# Reading an Interface: A Helical Minibinder on an Alphaproteobacterial Nuclease

## The starting design and how it sits

The target is a nuclease from Alphaproteobacteria, an enzyme that cuts nucleic acids. Every structure and outcome here is computed, not measured, so experiments could disagree.

Target sequence: MARPSSPPAPIEVSGCHAIDGDTLRCGRVRIRLLGIDAAEQPGHCRHGRQCAPGDPRAQRAALQRFSSTKLTVTPIKTDRWGRLVAVVRTTSGENLSCLMLRAGASYVARWDDRDTILRSCRSAVREANHL

Starting design, 92 residues: DLAEFLPQISDAQFLFLFLAKASESRASKRRARRVAREFLRRYAPPERARRLERQFDRALRRSRPDSPASVPPLSSSRAIERIARYIDRALQ

Here is the predicted structure of the unmutated complex.
């Protein structure tokens, strides 16, 4: 049984900073971390939906710390707001979605393209679900 | 030439590569948009070109002139490398 060709090649980037707990800005590129939803202050989440629970400042600070070095980005798709939805890793290979789940971000199964985060971050997803 | 490489990368990879390179070169929104449209009109099928142009415009509309991002010329894909070199030359 042949699997699809090798995964899309990641692209390295540096100079990123956290906008909030699930979105990076790297120059003109806004990158949305696959499969998670970070906490938002009341009134600052998009109209028509509930804000994800947790401490938004702590989560943004955590993402900023994890993003202080070079990152690798595997683009998945764009969303309707012009952000790039992607898997993002540190140079040591740590998946930023896994790290943010441990830092209190929510797992959102319907956003998890092909269960990529579920498979890559199983323990972090399990921990997030038991909270 | 590039017509054989562009089908080998996804819309998301193209968008990321182009926007990151435009940031690295500090190209204006107008210049980045123009270069991208010329590339797509030359090398992409019309349907894909129109789709990517819309995605590109949407991403640029909300972008800010921020601190530079750096995209080193590291690639595990020949298609990514070839397209990135074109973008670098076109944005000089």
């Amino acid at each position: 049984m042949a699997r699809p060709s090798s995964p899309p090649a990641p692209i390295e980037v540096s100079g990123c900073h956290a906008i909030d707990g699930d979105t990076l800005r790297c120059g003109r590129v806004r990158i949305r971390l696959l499969g998670i939803d970070a906490a938002e202050q009341p009134g600052h989440c998009r109209h028509g939906r509930q804000c994800a629970p947790g401490d938004p400042r702590a989560q943004r600070a955590a993402l900023q710390r994890f993003s202080s070095t070079k990152l690798t980005v595997t683009p998945i798709k764009t969303d309707r707001w012009g952000r790039l939805v992607a898997v993002v890793r540190t140079t040591s290979g740590e998946n930023l979605s896994c790290l943010m789940l441990r830092a209190g971000a929510s797992y959102v199964a319907r956003w998890d393209d092909r269960d990529t985060i579920l498979r890559s971050c199983r323990s972090a997803v399990r921990e997030a679900n038991h909270l | 030439d590039l017509a054989e490489f562009l089908p080998q990368i996804s819309d998301a990879q193209f968008l990321f590569l182009f926007l990151a390179k435009a940031s690295e070169s500090r190209a204006s929104k107008r210049r980045a948009r123009r270069v991208a449209r010329e590339f797509l009109r030359r090398y992409a099928p019309p349907e894909r070109a129109r789709r990517l142009e819309r995605q590109f415009d949407r991403a640029l509309r909300r972008s800010r002139p921020d601190s530079p991002a750096s995209v080193p010329p590291l690639s595990s894909s020949r298609a990514i490398e070839r397209i990135a070199r074109y973008i670098d030359r076109a944005l000089q």

The binder is a bundle of helices. On its second helix, F16 sits in a greasy patch formed by the target's I11, V13, V29, I31, V73, P75 and L84, and A12, Q13 and L17 extend that contact. Helix 4 lays R58 over the target's R80, W81 and G82, and brings R62 up against R30, a residue of like charge. In the loop that follows, S63 hydrogen-bonds to the target's R28 and D66 forms a salt bridge with R25. Further on, P72 touches E12, and I80 on the last helix rests on A9.

## Helix 2 and helix 4

The first mutant carries A20Q, on helix 2. It ranks far worse, and the working design stays as it is. A20 only grazes the target's V29, and with Q20 the model no longer settles on a reliable placement. A likely reason is that glutamine is larger and more polar than this greasy spot tolerates.

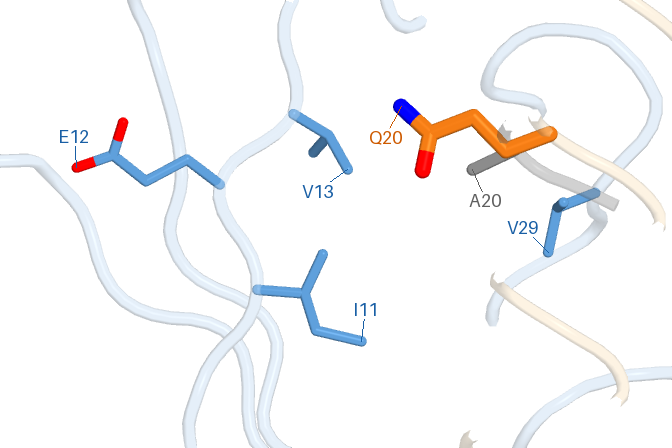
A20Q, with the old side chain in gray, the new one in orange and the target's I11, E12, V13 and V29 in blue. In every panel, a dashed line is a polar contact in that particular model; the discussion ignores those that don't recur across predictions.

The next mutant combines R58L + R62E on helix 4 with D66A in the loop. It comes out behind in the prediction and is dropped. L58 keeps R80 and G82 but loses W81, E62 still lies against R30, and A66 gives up the salt bridge with R25. Losing that charge pair may hurt, though the three substitutions can't be separated.

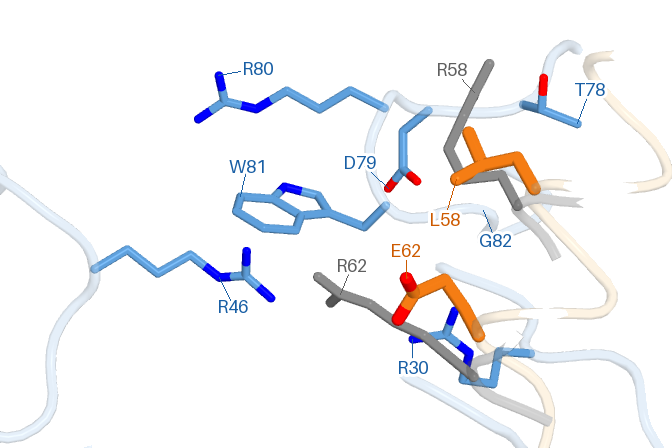
R58L and R62E, near the target's R30, R46, T78, D79, R80, W81 and G82.

## The C-terminal segment near A9

S77R changes a loop residue that lies just within reach of the target's A9. The predicted effect is negative, so S77 stays. R77 does press against A9, but A12 loses I76 and L17 loses I11. Perhaps a long, charged side chain gains little from a small, nonpolar alanine.

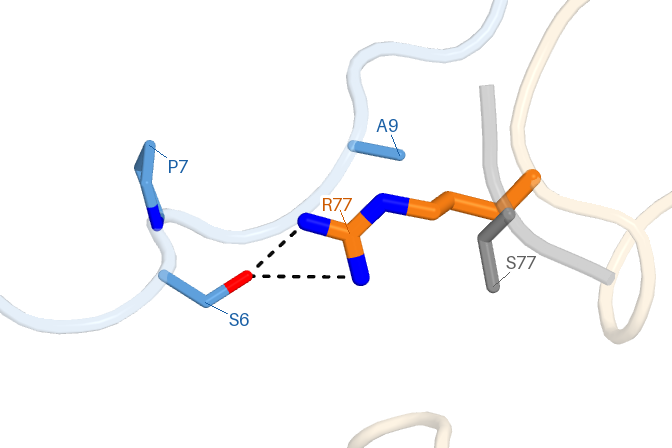
S77R, beside the target's S6, P7 and A9.

I80F puts an aromatic ring on the last helix. This mutant ranks worse, and I80 is kept. F80 trades the target's A9 for I11, while A12, Q13 and L17 on helix 2 each lose a contact, with I76, P75 and I11 respectively. The ring's extra bulk may be what disturbs them.

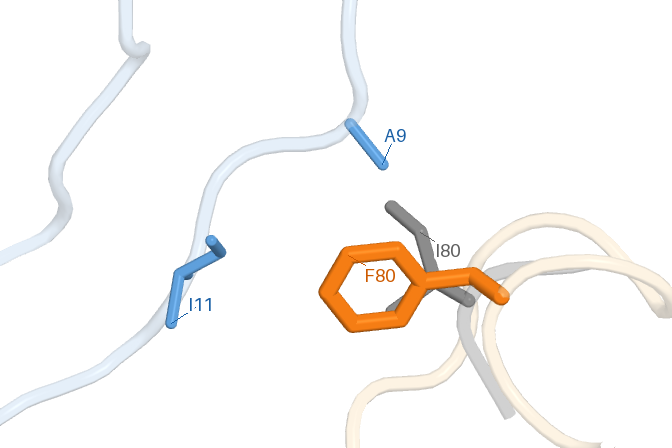
I80F, with the target's A9 and I11.

## The R28 corner and the greasy core

S28L alters a binder loop residue close to the target's R28. It falls far behind in the prediction, and the working design is unchanged. The serine makes only slight contact, and the leucine mutant has no dependable modelled pose. Leucine is bulkier and nonpolar, which may suit this spot beside a charged residue poorly.

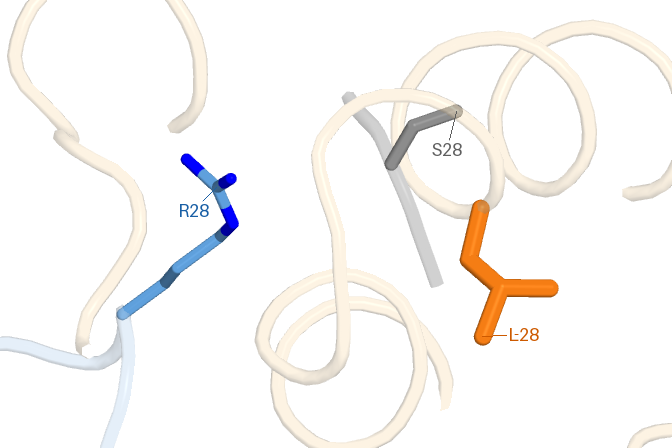
S28L, with the target's R28.

One mutant joins F16I to R58A + A59H on helix 4. It ranks far worse and is set aside. The starting residues cover the greasy patch (F16), the R80 to G82 stretch (R58) and G82 (A59), but the mutant's placement is too uncertain to read new contacts from. Isoleucine and alanine are both smaller than what they replace, so lost contact area is a plausible cause, but no single substitution can be blamed.

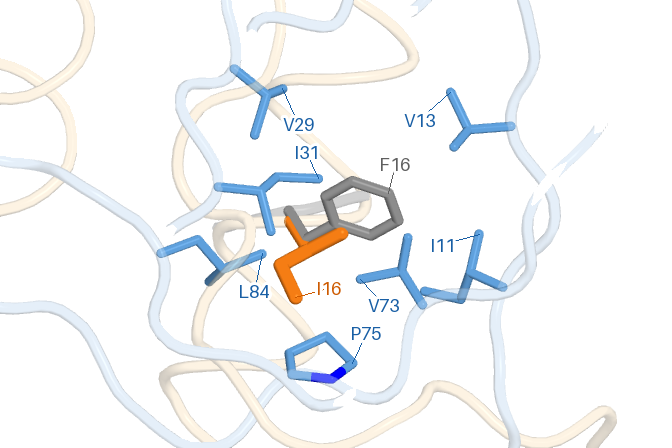
F16I, laid onto the earlier design's pose, with the target's I11, V13, V29, I31, V73, P75 and L84.

L15I is a subtle swap on helix 2, between side chains of equal size. The predicted effect is positive, and I15 joins the working design. L15 hardly meets the target's T78, whereas I15 rests firmly against it, even as L17 lets go of I11. The branch nearer the backbone may simply fit T78 better.

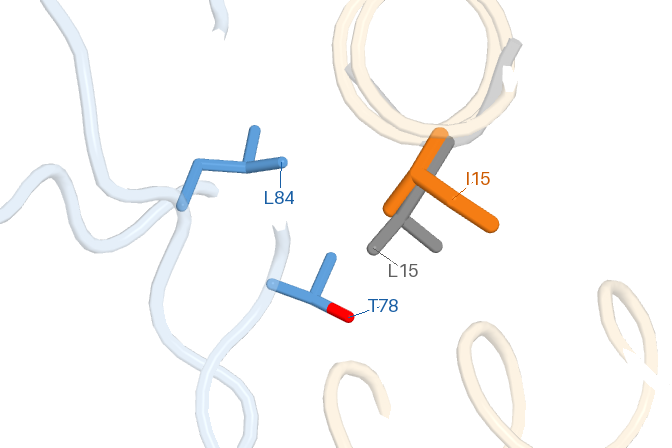
L15I, with the target's T78 and L84.

## The loop along E12

P72R + L74K places two positive charges in the loop beside the target's E12. The mutant ranks better, and both substitutions are carried forward. R72 touches E12 less than P72 did, but residue 74 now pairs with E12 backbone to backbone, and S63 regains no rival for R28: its hydrogen bond there is present again. Positive charge near an acidic residue is a reasonable explanation, though the pair isn't separated.

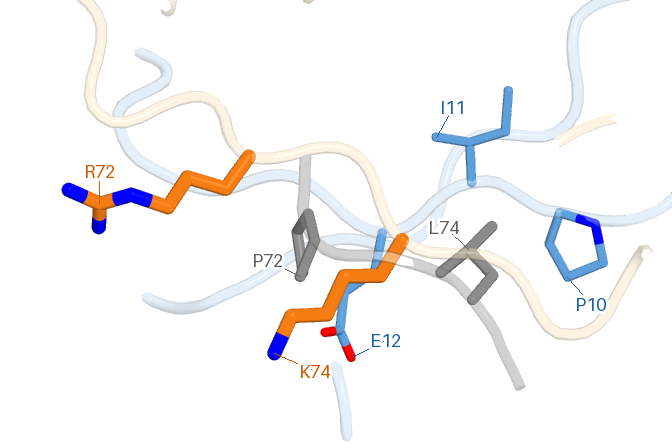
P72R and L74K, by the target's P10, I11 and E12.

Q55R + R72V + K74L changes helix 4 and makes the same loop greasy. It comes out behind, and the working design keeps Q55, R72 and K74. R55 loses the hydrogen bond to the target's T78, V72 takes over the backbone pairing with E12, L74 shifts to P10, and S63 loses R28. The missing polar and charged partners may matter, but the shares are unknown.

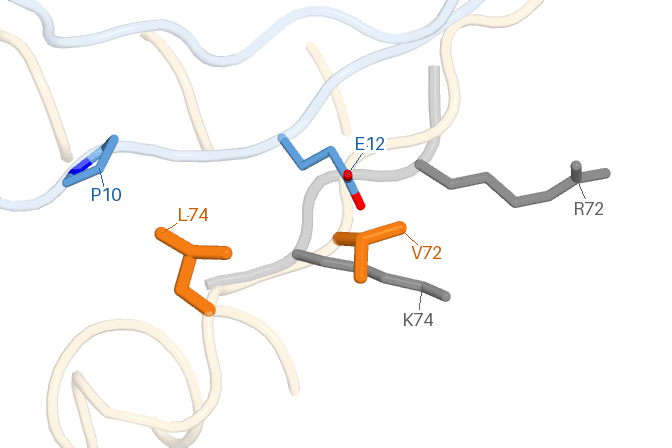
R72V and K74L, with the old binder laid onto the new pose, near the target's P10 and E12.

F16N + K74M pairs a polar residue in the core with a greasy one in the loop. The prediction puts it far behind, and neither substitution is kept. No trustworthy pose emerges to show new contacts. Asparagine is a poor match for F16's nonpolar surroundings, which probably contributes, but K74M changes at the same time.

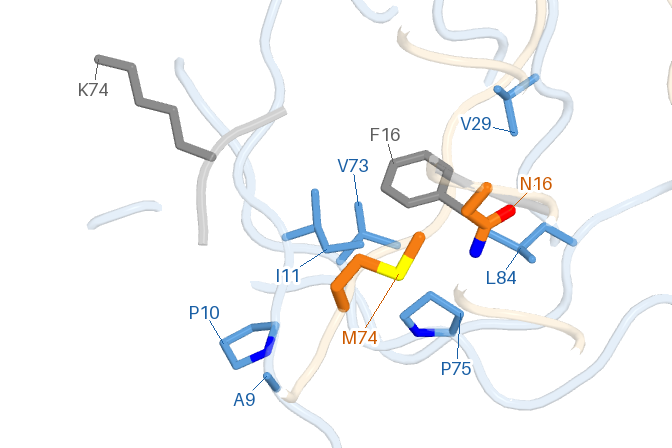
F16N and K74M, laid onto the earlier design's pose, with the target's A9, P10, I11, V29, V73, P75 and L84.

## Helix 2 and helix 4 together

I15P + F16E + Q55K touches both helices. This mutant ranks far worse and is discarded, again without a reliable placement. Proline tends to break helices, and glutamate brings charge into a greasy pocket; either could be responsible, and Q55K also puts the T78 hydrogen bond at risk.

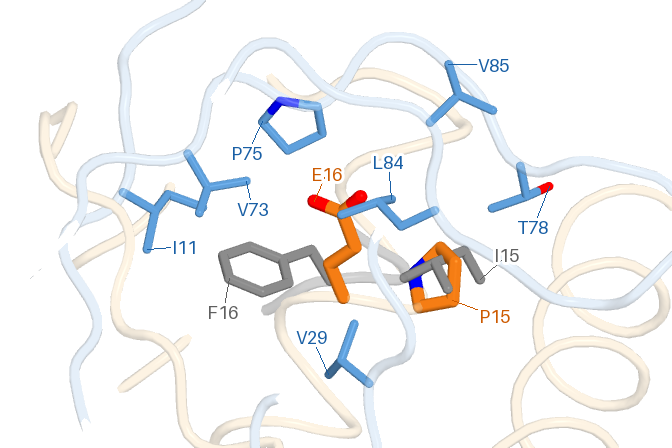
I15P and F16E, laid onto the earlier design's pose, with the target's I11, V29, V73, P75, T78, L84 and V85.

I15L + R62G + S77N returns residue 15 to leucine and trims helix 4. It ranks level with the working design, which is retained. L15 loosens its hold on the target's T78, G62 scarcely meets R30, and N77 settles on A9. Small gains and losses may cancel; the contacts don't settle it.

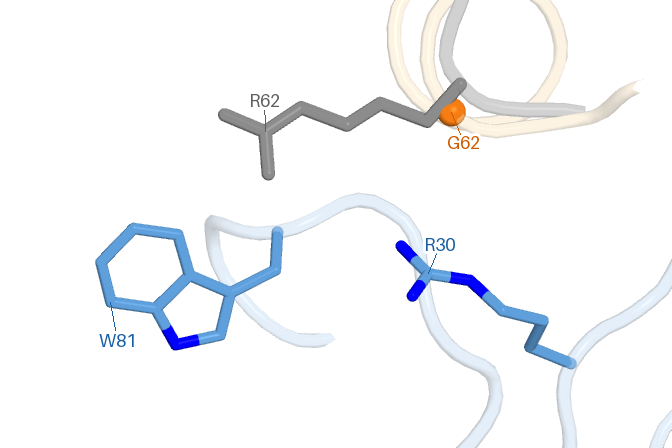
R62G, near the target's R30 and W81.

F16M + L19E + L60I changes two helix 2 residues and one on helix 4. The prediction shows no real difference, so nothing is carried forward. M16 keeps I11, V13, V73, P75 and L84 but gives up V29 and I31, and E19 still touches V29. I60 has no steady contact. S63 loses its bond to R28, while S67 gains one to R25 and the backbone of A59 gains one to R30. Methionine is long and nonpolar, which probably lets it stay in the core.

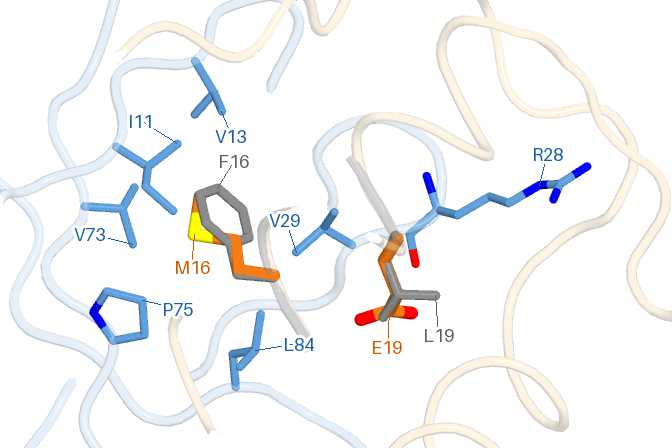
F16M and L19E, with the target's I11, V13, R28, V29, V73, P75 and L84.

F16M + A22L + R62A brings methionine back with different company. This mutant comes out ahead in the prediction and becomes the working design. M16 holds the same five target residues as before, L22 now lies against R28, and A62 barely reaches R30 and W81. V71 gains backbone hydrogen bonding with S14, while L19 loses V29 and A27 loses R28. Removing R62's like charge from beside R30 may help, but no substitution here is tested alone.

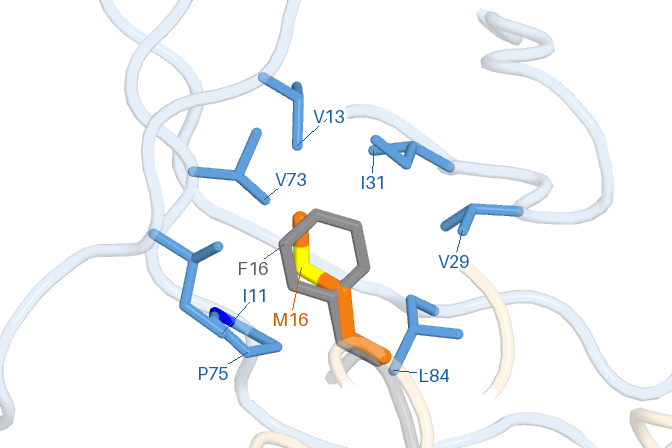
F16M, with the target's I11, V13, V29, I31, V73, P75 and L84.

## The polar rim

K29Q + S70Q swaps two residues at the edge. It ranks about equal, and the working design stands. Q29 replaces a like charge near the target's R28 with a hydrogen bond, Q70 still only brushes S14 and G15, and R58 picks up W81. Rim contacts exposed to water may count for little, which would fit this result.

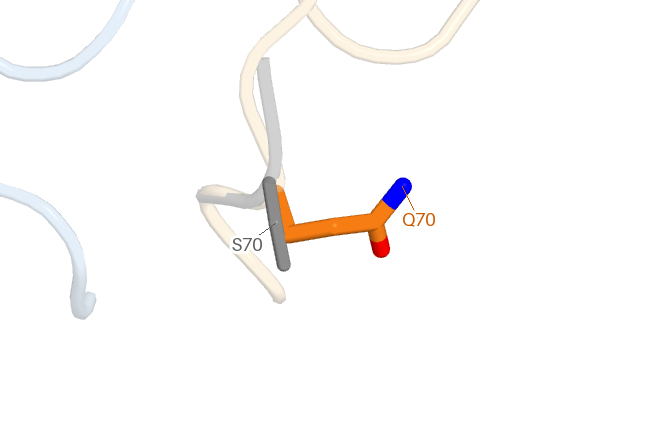
S70Q, where no target residue is close enough to be drawn.

A59E + K74Q adds a negative charge to helix 4 and removes a positive one from the loop. The mutant ranks worse and is not adopted. E59 gains a salt bridge with the target's R30 and a hydrogen bond to the backbone of R83, and Q74 keeps its backbone pairing with E12. However, I15 and Q55 both lose T78, and R58 loses R80. Those losses may outweigh the new charge pair.

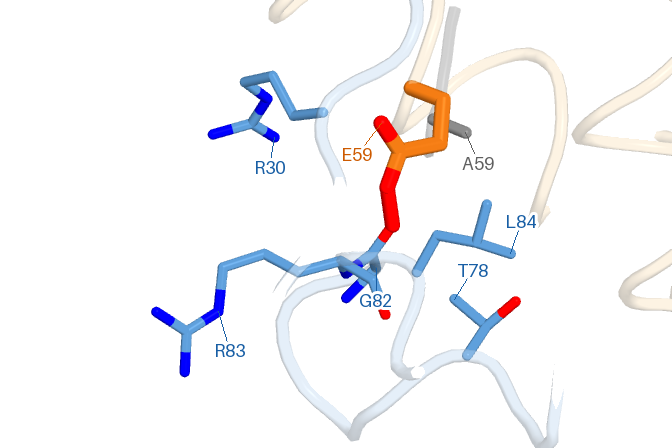
A59E, with the target's R30, T78, G82, R83 and L84.

## The finished interface

The best design is the one carrying L15I, F16M, A22L, R62A, P72R and L74K. It is predicted to be far better than the start, with a confidently modelled interface.

Final design: DLAEFLPQISDAQFIMLFLAKLSESRASKRRARRVAREFLRRYAPPERARRLERQFDRALRASRPDSPASVRPKSSSRAIERIARYIDRALQ

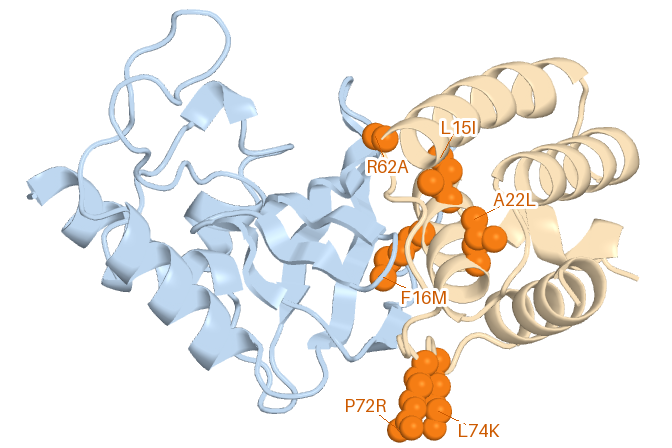
The whole final complex, with the target in pale blue, the binder in pale orange and the side chains that differ from the start as orange spheres.

## What this target wants from a binder

The predictions favor a large, nonpolar side chain at position 16, facing the target's I11, V13, V73, P75 and L84. Phenylalanine and methionine both serve; isoleucine, asparagine and glutamate appear only in mutants that fall far behind, always with other changes. Next to it, isoleucine at 15 suits T78 and helps on its own, while A20 should stay small.

On helix 4, Q55 and R58 are worth keeping for T78 and for R80 with G82, though their replacements were tried only in combinations. Arginine at 62 seems dispensable, and A59 looks safer left small, even where glutamate could reach R30. In the loops, S28 should not become leucine, S63 offers a bond to R28, and R72 with K74 works as a pair beside E12. Near the end, I80 is preferred to phenylalanine and S77 to arginine.

The general warning is to avoid polar groups in the greasy core and bulk where contact is already close, and not to trust one new salt bridge if it costs several established contacts.